# Antibody Fv variants against a bacterial ferredoxin

Target, a bacterial ferredoxin (residues unprefixed): MTNMTHAHSHPDTCFTCAEACERCVTACLEMGDQDSKHHDLTLCIQLCRDCADICTLCGRLDARGSQFSKQFMQLCADVCEACATECEKHADHHAHCKACAEACRRCAEECRQMAN

Starting Fv (heavy chain H:, light chain L:, each numbered sequentially): VH: EVQLQQSGPELVQPGASVKISCKTSGYIEDVKFMHWVKQSHGKSLEWIGGISTRRGEASYKQSFKDKATLTVDKSSSTAYMELNSLTSEDSAVYYCATLLFDYWGQGTLVTVSA VL: DILLTQSPAILSVSPGERVSFSCRASQSVSDQLHWFQQRINGSPRLLIEYATKLASGIPSRFSGSGSGTDFTLTINSVESEDIADYYCQQSKSLPRTFGSGTKLEIK

The predicted pose of the binder on its target:
């Protein structure tokens, strides 16, 4: 990790994605009743919860140099892609869904490239 | 907004090597990943490979593994691609591009003389 | 490698006409299909990402549709500045691959 030893290190893409997913779940739950007429946030919440867990583990395996890290990155990319696709359906009306989708697209692209 | 500035055109002899640079307008670590793309005369675009700008880890399309070497110099915020053992088939324009392909360099023409 | 087949090779239309570009993948790429414009002597420019998402700064006359194996780029009213080559690219599977392109000519 090229920037970990310096005060200005940037957060890892996987952990940034996990954070965005957690914020998205929380925002979606707080908006539940007011969005009942167009209520279809259940899948978004489910995928964001899975994505947050998967991205967190992916970042941890990468940090410790696990022999399983590259294999896990394939799953992480798949989950991030699914999450991004679902969140994008809500992005025009929900700022946290837009931010989550963007973070997930970036994480999926990086994981796909790094997984070999 | 990211700007990618590539080195100028190269005219080289068969068998030689060439090293193309791609300098970022900001810190290259913030770009996170750099792709390289070949465009032969006749207009095909072909992905060569890419490199993590934070880790320096490169991945390559199989056909380019023995042809191209990707590196990053963080201190100069510059990505490099070296092409070895050049033949006329390597004559093309080469581009660098960011992770999401939303920013591209201006291209570097490599001409391998007959 | 995933083959992307673009058709037709050349489209020739009048200003103001609606035009569509086709890209067919040899296997499903889900929504991982992107469109680029390349004007003469220029670098490729991202138009559409993930099949339907308009890239930043791209005019709303451009749109994308499709998923899986069949994708379409549409310009709803062609302008003279749209003279260019258009390429699709998939990111579902390494290596990333591009289509062979469609040239747009305006009469």
């Amino acid at each position: 990790m090229t920037n970990m030893t310096h005060a200005h290190s940037h957060p890892d893409t996987c952990f940034t994605c996990a954070e965005a997913c957690e914020r998205c779940v929380t925002a979606c739950l707080e908006m539940g009743d007011q969005d009942s007429k167009h209520h279809d946030l259940t899948l978004c919440i489910q995928l964001c919860r899975d994505c947050a867990d998967i991205c967190t583990l992916c970042g941890r395996l990468d940090a410790r140099g696990s022999q399983f890290s590259k294999q896990f990155m394939q799953l992480c990319a798949d989950v991030c892609e699914a999450c991004a696709t679902e969140c994008e359906k809500h992005a025009d009306h929900h700022a946290h869904c837009k931010a989550c989708a963007e973070a997930c697209r970036r994480c999926a692209e990086e994981c796909r490239q790094m997984a070999n | 907004e990211v700007q990618l500035q590539q080195s100028g055109p190269e005219l080289v002899q068969p068998g030689a090597s060439v090293k193309i640079s791609c300098k970022t307008s900001g810190y290259i670590e913030d770009v996170k990943f750099m792709h390289w793309v070949k465009q032969s005369h006749g207009k095909s675009l072909e992905w060569i490979g890419g490199i993590s700008t934070r880790r320096g880890e490169a991945s390559y399309k199989q056909s380019f593994k023995d042809k191209a070497t990707l590196t990053v110099d963080k201190s100069s915020s510059t990505a490099y691609m070296e092409l070895n053992s050049l033949t006329s088939e390597d004559s093309a324009v080469y581009y660098c591009a960011t992770l999401l392909f939303d920013y591209w360099g201006q291209g570097t023409l490599v001409t391998v003389s007959a | 490698d995933i083959l992307l087949t673009q058709s037709p090779a050349i489209l020739s239309v009048s200003p103001g006409e609606r035009v569509s570009f086709s890209c067919r993948a040899s296997q499903s790429v889900s929504d991982q299909l992107h469109w680029f414009q390349q004007r003469i002597n220029g670098s490729p420019r991202l138009l559409i990402e993930y099949a339907t998402k308009l890239a930043s700064g791209i005019p709303s006359r451009f749109s994308g549709s499709g998923s899986g194996t069949d994708f379409t780029l549409t310009i709803n009213s062609v302008e003279s500045e749209d003279i260019a080559d258009y390429y699709c690219q998939q990111s579902k599977s390494l290596p990333r691959t591009f289509g062979s392109g469609t040239k747009l000519e305006i009469k």

All structures and binding changes described here are computational predictions, not experimental observations.

## Variant 1

With H:His35Tyr in CDR-H1 and L:Lys92Asp in CDR-L3, the Fv is predicted to bind far more weakly than the starting design. Originally, H:His35 packs against Gln113, and L:Lys92 forms a salt bridge with Glu81 while lying near Arg112. The variant has no reliable pose. The larger ring may crowd the interface, or the aspartate may repel Glu81, but the effects cannot be separated.

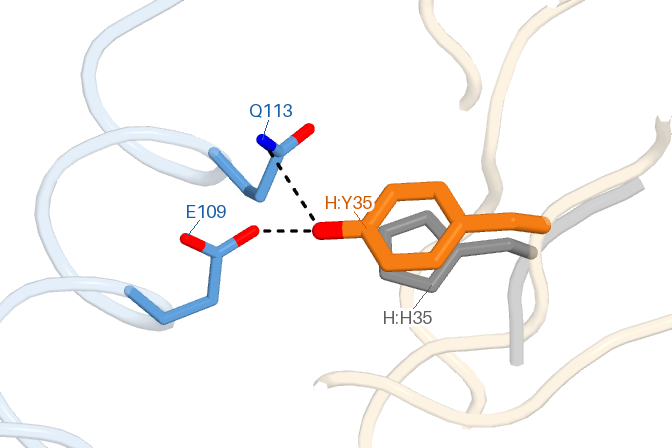
H:His35Tyr beside Glu109 and Gln113, with the old side chain in gray, the new one in orange and target residues in blue. The close-ups each come from a single predicted structure, whose polar contacts are dashed; the description keeps to bonds found in a majority of the models.

## Variant 2

Combining H:Leu100Phe in CDR-H3 with L:Arg96Val in CDR-L3 sharply decreases predicted affinity relative to the starting design. The phenylalanine keeps the leucine's packing on Glu109 and also reaches Arg105 and Arg106. The valine, however, only grazes Gln113 and cannot reproduce the arginine's salt bridge to Glu109. A new hydrogen bond from L:Gln32 may be poor compensation for that charge pair, although either replacement could be responsible.

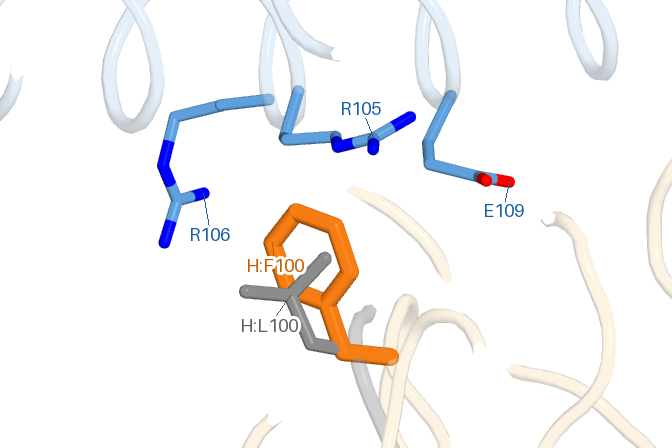
H:Leu100Phe with Arg105, Arg106 and Glu109.

## Variant 3

L:Asp31Asn, in CDR-L1, scores far below the starting design. The aspartate hydrogen-bonds to Thr85 and pairs with Arg105, despite the nearby negative charge of Glu88. The asparagine variant cannot be placed with confidence. Because the two side chains are similar in size, the result suggests that attraction to Arg105 outweighs any repulsion from Glu88.

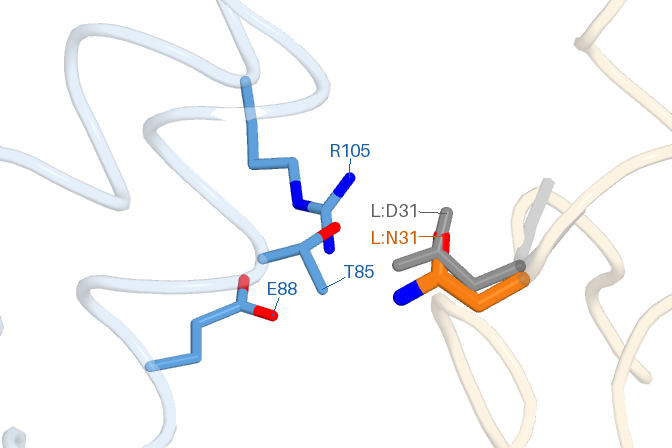
L:Asp31Asn, laid onto the earlier design's pose, with Thr85, Glu88 and Arg105.

## Variant 4

The modelled interface deteriorates greatly when L:Tyr50Val is introduced into CDR-L2 of the starting design. The tyrosine packs against Arg105 and hydrogen-bonds to Glu109, linking oppositely charged helical residues. No dependable pose emerges with valine, which probably lacks the reach and flat surface needed here.

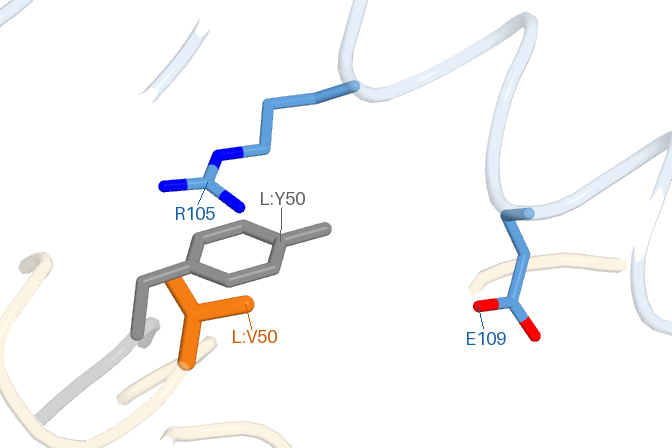
L:Tyr50Val with Arg105 and Glu109.

## Variant 5

L:Tyr50Arg together with L:Ser91Trp, in CDR-L3, is predicted to bind much more weakly than the starting design. Both original residues hydrogen-bond to Glu109, and the variant's binding mode is uncertain. Arginine could bring like charge against Arg105, while tryptophan may be too bulky and rigid for the serine's site. The starting design remains the running best.

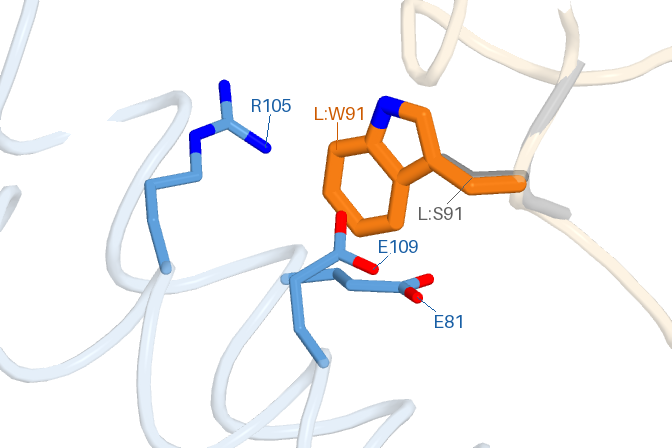
L:Ser91Trp, laid onto the earlier design's pose, with Glu81, Arg105 and Glu109.

## Variant 6

Predicted affinity increases with H:Arg55Lys in CDR-H2 and L:Ser91Arg, and this variant becomes the running best. H:Lys55 preserves the salt bridge to Asp62 but gives up packing on Met114. L:Arg91 turns the serine's hydrogen bond with Glu109 into a salt bridge. Elsewhere, H:Lys32 gains a hydrogen bond to the Pro11 backbone, while L:Gln32 and L:Lys92 lose contact with Glu81. The added charge pair is a plausible source of the gain, but neither replacement is tested alone.

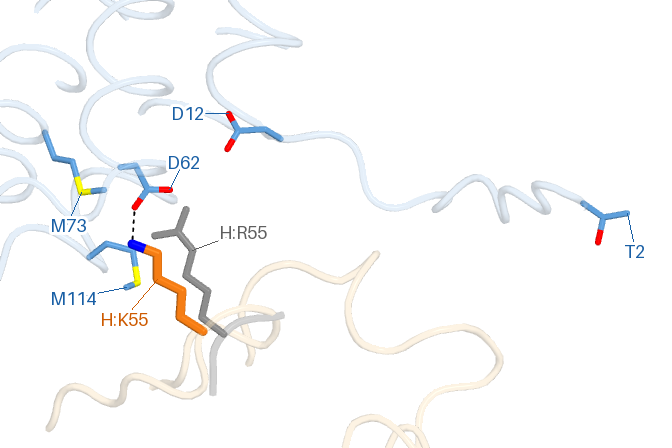
H:Arg55Lys with Thr2, Asp12, Asp62, Met73 and Met114.

## Variant 7

H:Lys32Gln, in CDR-H1, is predicted to bind more tightly than variant 6 and is carried forward. The lysine's hydrogen bond to the Pro11 backbone gives way to glutamine hydrogen bonds with Thr13, Arg106 and Glu110. A neutral amide can both donate and accept, which probably suits a patch carrying both charges. H:Arg54 also gains a hydrogen bond to Thr13, and L:Gln32 returns to Glu81, although H:Leu100 loses packing on Arg106 and L:Leu94 on Asn116.

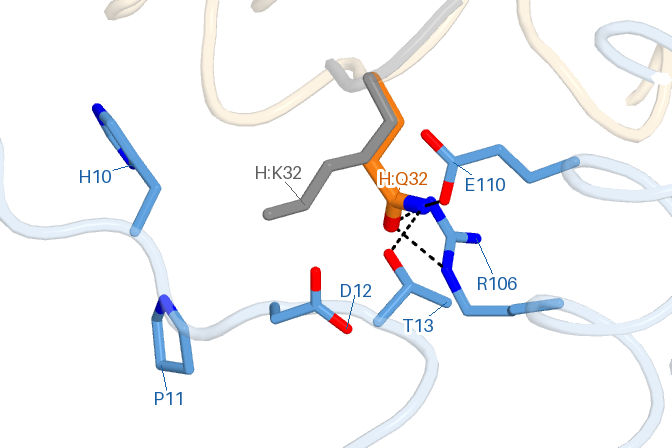
H:Lys32Gln with His10, Pro11, Asp12, Thr13, Arg106 and Glu110.

## Variant 8

H:His35Gln leaves predicted affinity essentially unchanged, so variant 7 stays the running best. The glutamine hydrogen-bonds to Gln113, where the histidine packs. Neighbouring CDR-H1 residues gain contacts with Thr13, Arg106 and Glu110, but the hydrogen bonds from H:Arg54 to Thr13 and from L:Tyr50 to Glu109 disappear. The gains and losses appear to cancel.

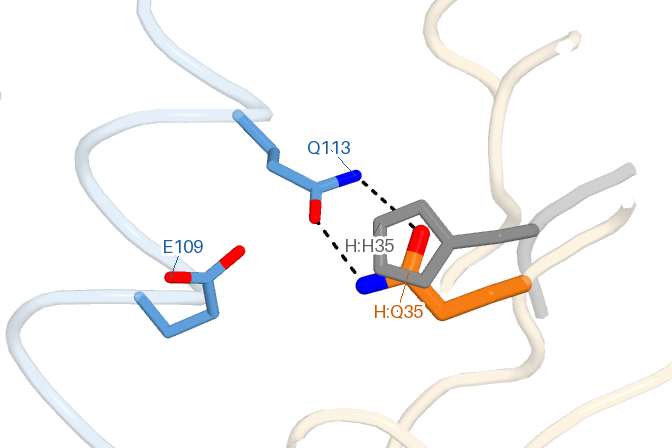
H:His35Gln with Glu109 and Gln113.

## Variant 9

Against variant 7, L:Arg91Glu causes a large decrease in predicted affinity. The glutamate still packs on Glu109, but the salt bridge is replaced by neighbouring negative charges. H:His35 also loses its packing on Gln113, and L:Tyr50 its hydrogen bond to Glu109. Since uncharged serine is accommodated here in the starting design, repulsion probably adds to the cost of losing the bridge.

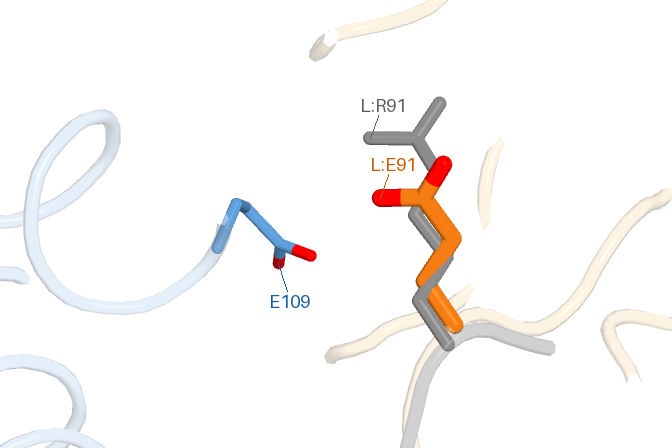
L:Arg91Glu with Glu109.

## Variant 10

The pair H:Lys55Ser and L:Tyr50Glu scores far below the running best. The replacements remove the lysine that pairs with Asp62 and the tyrosine that spans Arg105 and Glu109, and the resulting complex is not confidently modelled. Serine is short and uncharged, while glutamate could attract Arg105 but repel Glu109. Either replacement may account for the decline.

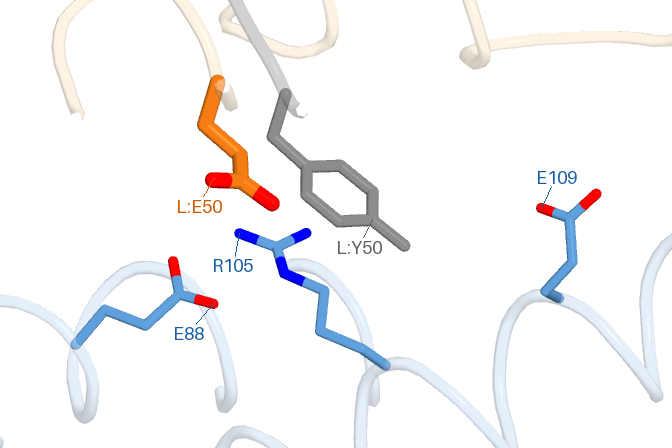
L:Tyr50Glu with Glu88, Arg105 and Glu109.

## Variant 11

With L:Tyr50Gln and L:Arg91Lys, the modelled interface deteriorates markedly from variant 7. The glutamine retains contact with Arg105 but not the hydrogen bond to Glu109. The lysine keeps the salt bridge to Glu109 and adds one to Glu81, at the cost of approaching the positive Arg105. Loss of the aromatic ring would fit the other results at L:50, although the lysine may also contribute.

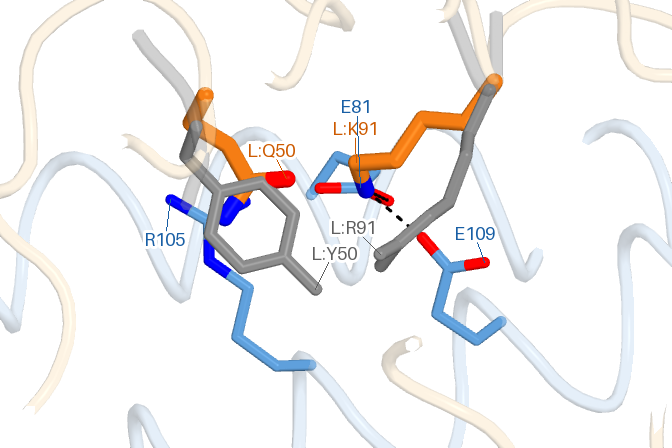
L:Tyr50Gln and L:Arg91Lys with Glu81, Arg105 and Glu109.

## Variant 12

L:Gln32Leu, in CDR-L1, scores about level with the running best and is not retained. Leucine packs against Glu81 as glutamine does, suggesting that the amide matters little. Elsewhere, L:Arg91 gains packing on Glu109, while L:Lys53 loses a salt bridge to Glu88.

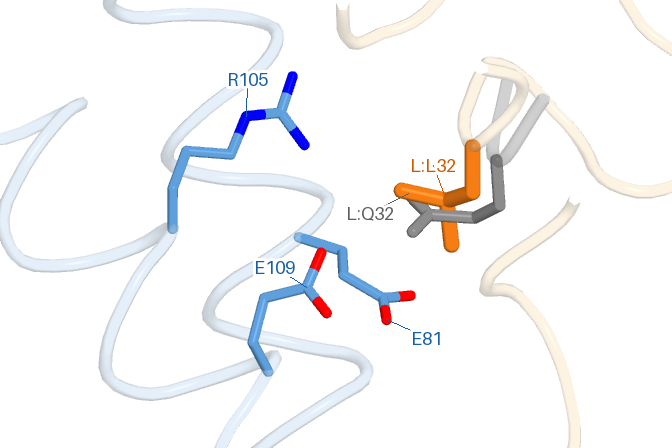
L:Gln32Leu with Glu81, Arg105 and Glu109.

## Variant 13

Predicted affinity holds roughly steady with L:Gln32Val, leaving variant 7 in place. The shorter valine trades packing on Glu81 for only glancing contact with Glu81 and Glu109. L:Arg91 and L:Arg96 gain packing on Glu109 and Gln113, respectively, while H:Asp30 loses its hydrogen bond to His10. The side chain at L:32 thus seems to contribute little.

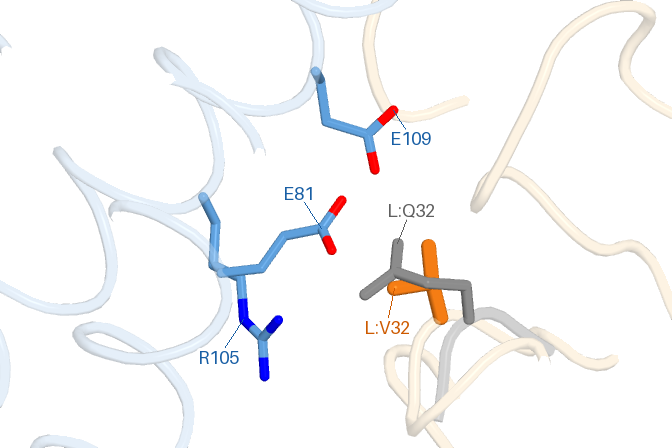
L:Gln32Val with Glu81, Arg105 and Glu109.

## Variant 14

The modelled interface improves over variant 7 with H:Phe33Ile in CDR-H1, making this the running best. Isoleucine keeps the phenylalanine's packing on Gln113 and Met114 and adds Glu110. The H:Asp30 backbone gains a hydrogen bond to Arg106, L:Arg91 packs on Glu109, and L:Leu94 contacts Gln113 while H:His35 ceases to. The compact, branched side chain may let the loops settle more closely against this helix.

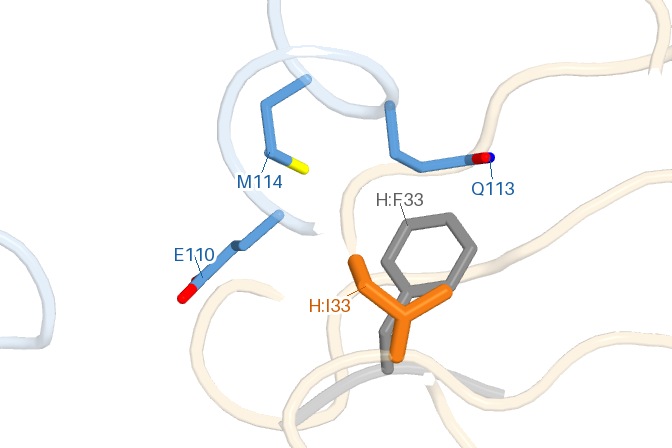
H:Phe33Ile with Glu110, Gln113 and Met114.

## Variant 15

L:Lys92Ile and L:Leu94Ser, both in CDR-L3, are predicted to bind about as well as variant 14 and are not carried forward. Isoleucine loses the salt bridge to Glu81 but removes a positive charge near Arg112, which it only brushes. Serine contacts Asn116 instead of Gln113. The salt bridges from L:Asp31 to Arg105 and from L:Arg96 to Glu109 also disappear. The contacts do not readily explain why these losses cost so little.

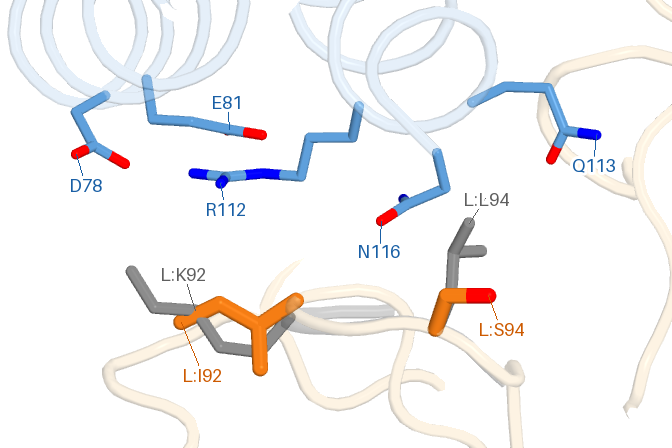
L:Lys92Ile and L:Leu94Ser with Asp78, Glu81, Arg112, Gln113 and Asn116.

## Variant 16

H:Leu99Phe, in CDR-H3, is predicted to bind far more weakly than variant 14. Both side chains pack against Arg106, Glu109 and Glu110. With phenylalanine, however, hydrogen bonds are lost from the H:Asp30 backbone to Arg106, from H:Gln32 to Glu110 and from H:Arg54 to His10, and L:Asp31 lies close to the negative Glu88. The larger ring probably displaces neighbouring loops without gaining a new partner.

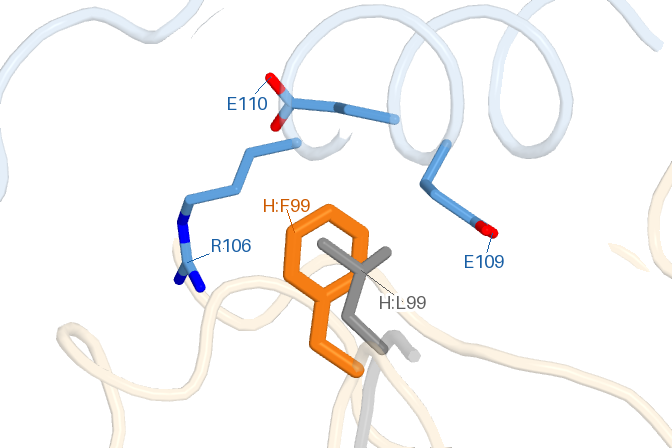
H:Leu99Phe with Arg106, Glu109 and Glu110.

## Final design and target preferences

Variant 14 is the best design overall, carrying H:Lys32Gln, H:Phe33Ile, H:Arg55Lys and L:Ser91Arg. Its interface is confidently modelled, and it is predicted to bind far more tightly than the starting design.

Final sequence: VH: EVQLQQSGPELVQPGASVKISCKTSGYIEDVQIMHWVKQSHGKSLEWIGGISTRKGEASYKQSFKDKATLTVDKSSSTAYMELNSLTSEDSAVYYCATLLFDYWGQGTLVTVSA VL: DILLTQSPAILSVSPGERVSFSCRASQSVSDQLHWFQQRINGSPRLLIEYATKLASGIPSRFSGSGSGTDFTLTINSVESEDIADYYCQQRKSLPRTFGSGTKLEIK

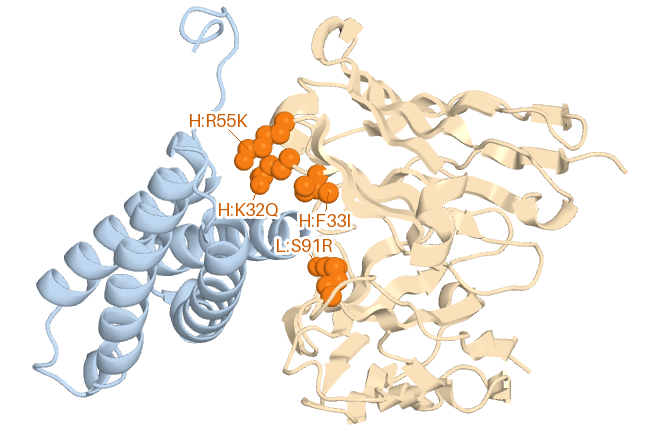
The final complex, with the target in pale blue, the binder in pale orange and side chains that differ from the start as orange spheres.

The predictions favor a binder centred on the target's helical face from Arg105 to Met114. Glu109 is best served by positive and hydrogen-bonding partners, here L:Arg91, L:Arg96 and L:Tyr50. Arg105 favors an acid at L:31 and tyrosine at L:50, where every variant with a replacement scores far lower. The mixed patch of Thr13, Arg106 and Glu110 prefers neutral glutamine to lysine at H:32. Beside it, isoleucine at H:33 and leucine at H:99 suit the helix better than phenylalanine does.

At the periphery, the favored design pairs H:Lys55 with Asp62, H:Glu57 with Lys70 and L:Lys53 with Glu88, although the value of each pair is not isolated. There is more latitude at L:32, at H:35 for glutamine, and at L:92 and L:94 for the isoleucine and serine combination.

The predictions argue against placing negative charge next to Glu109, neutralizing L:Asp31, replacing L:Tyr50 or enlarging H:Leu99 to phenylalanine. They favor compact hydrophobic packing surrounded by well-matched polar groups, and additional contacts alone do not ensure a better design.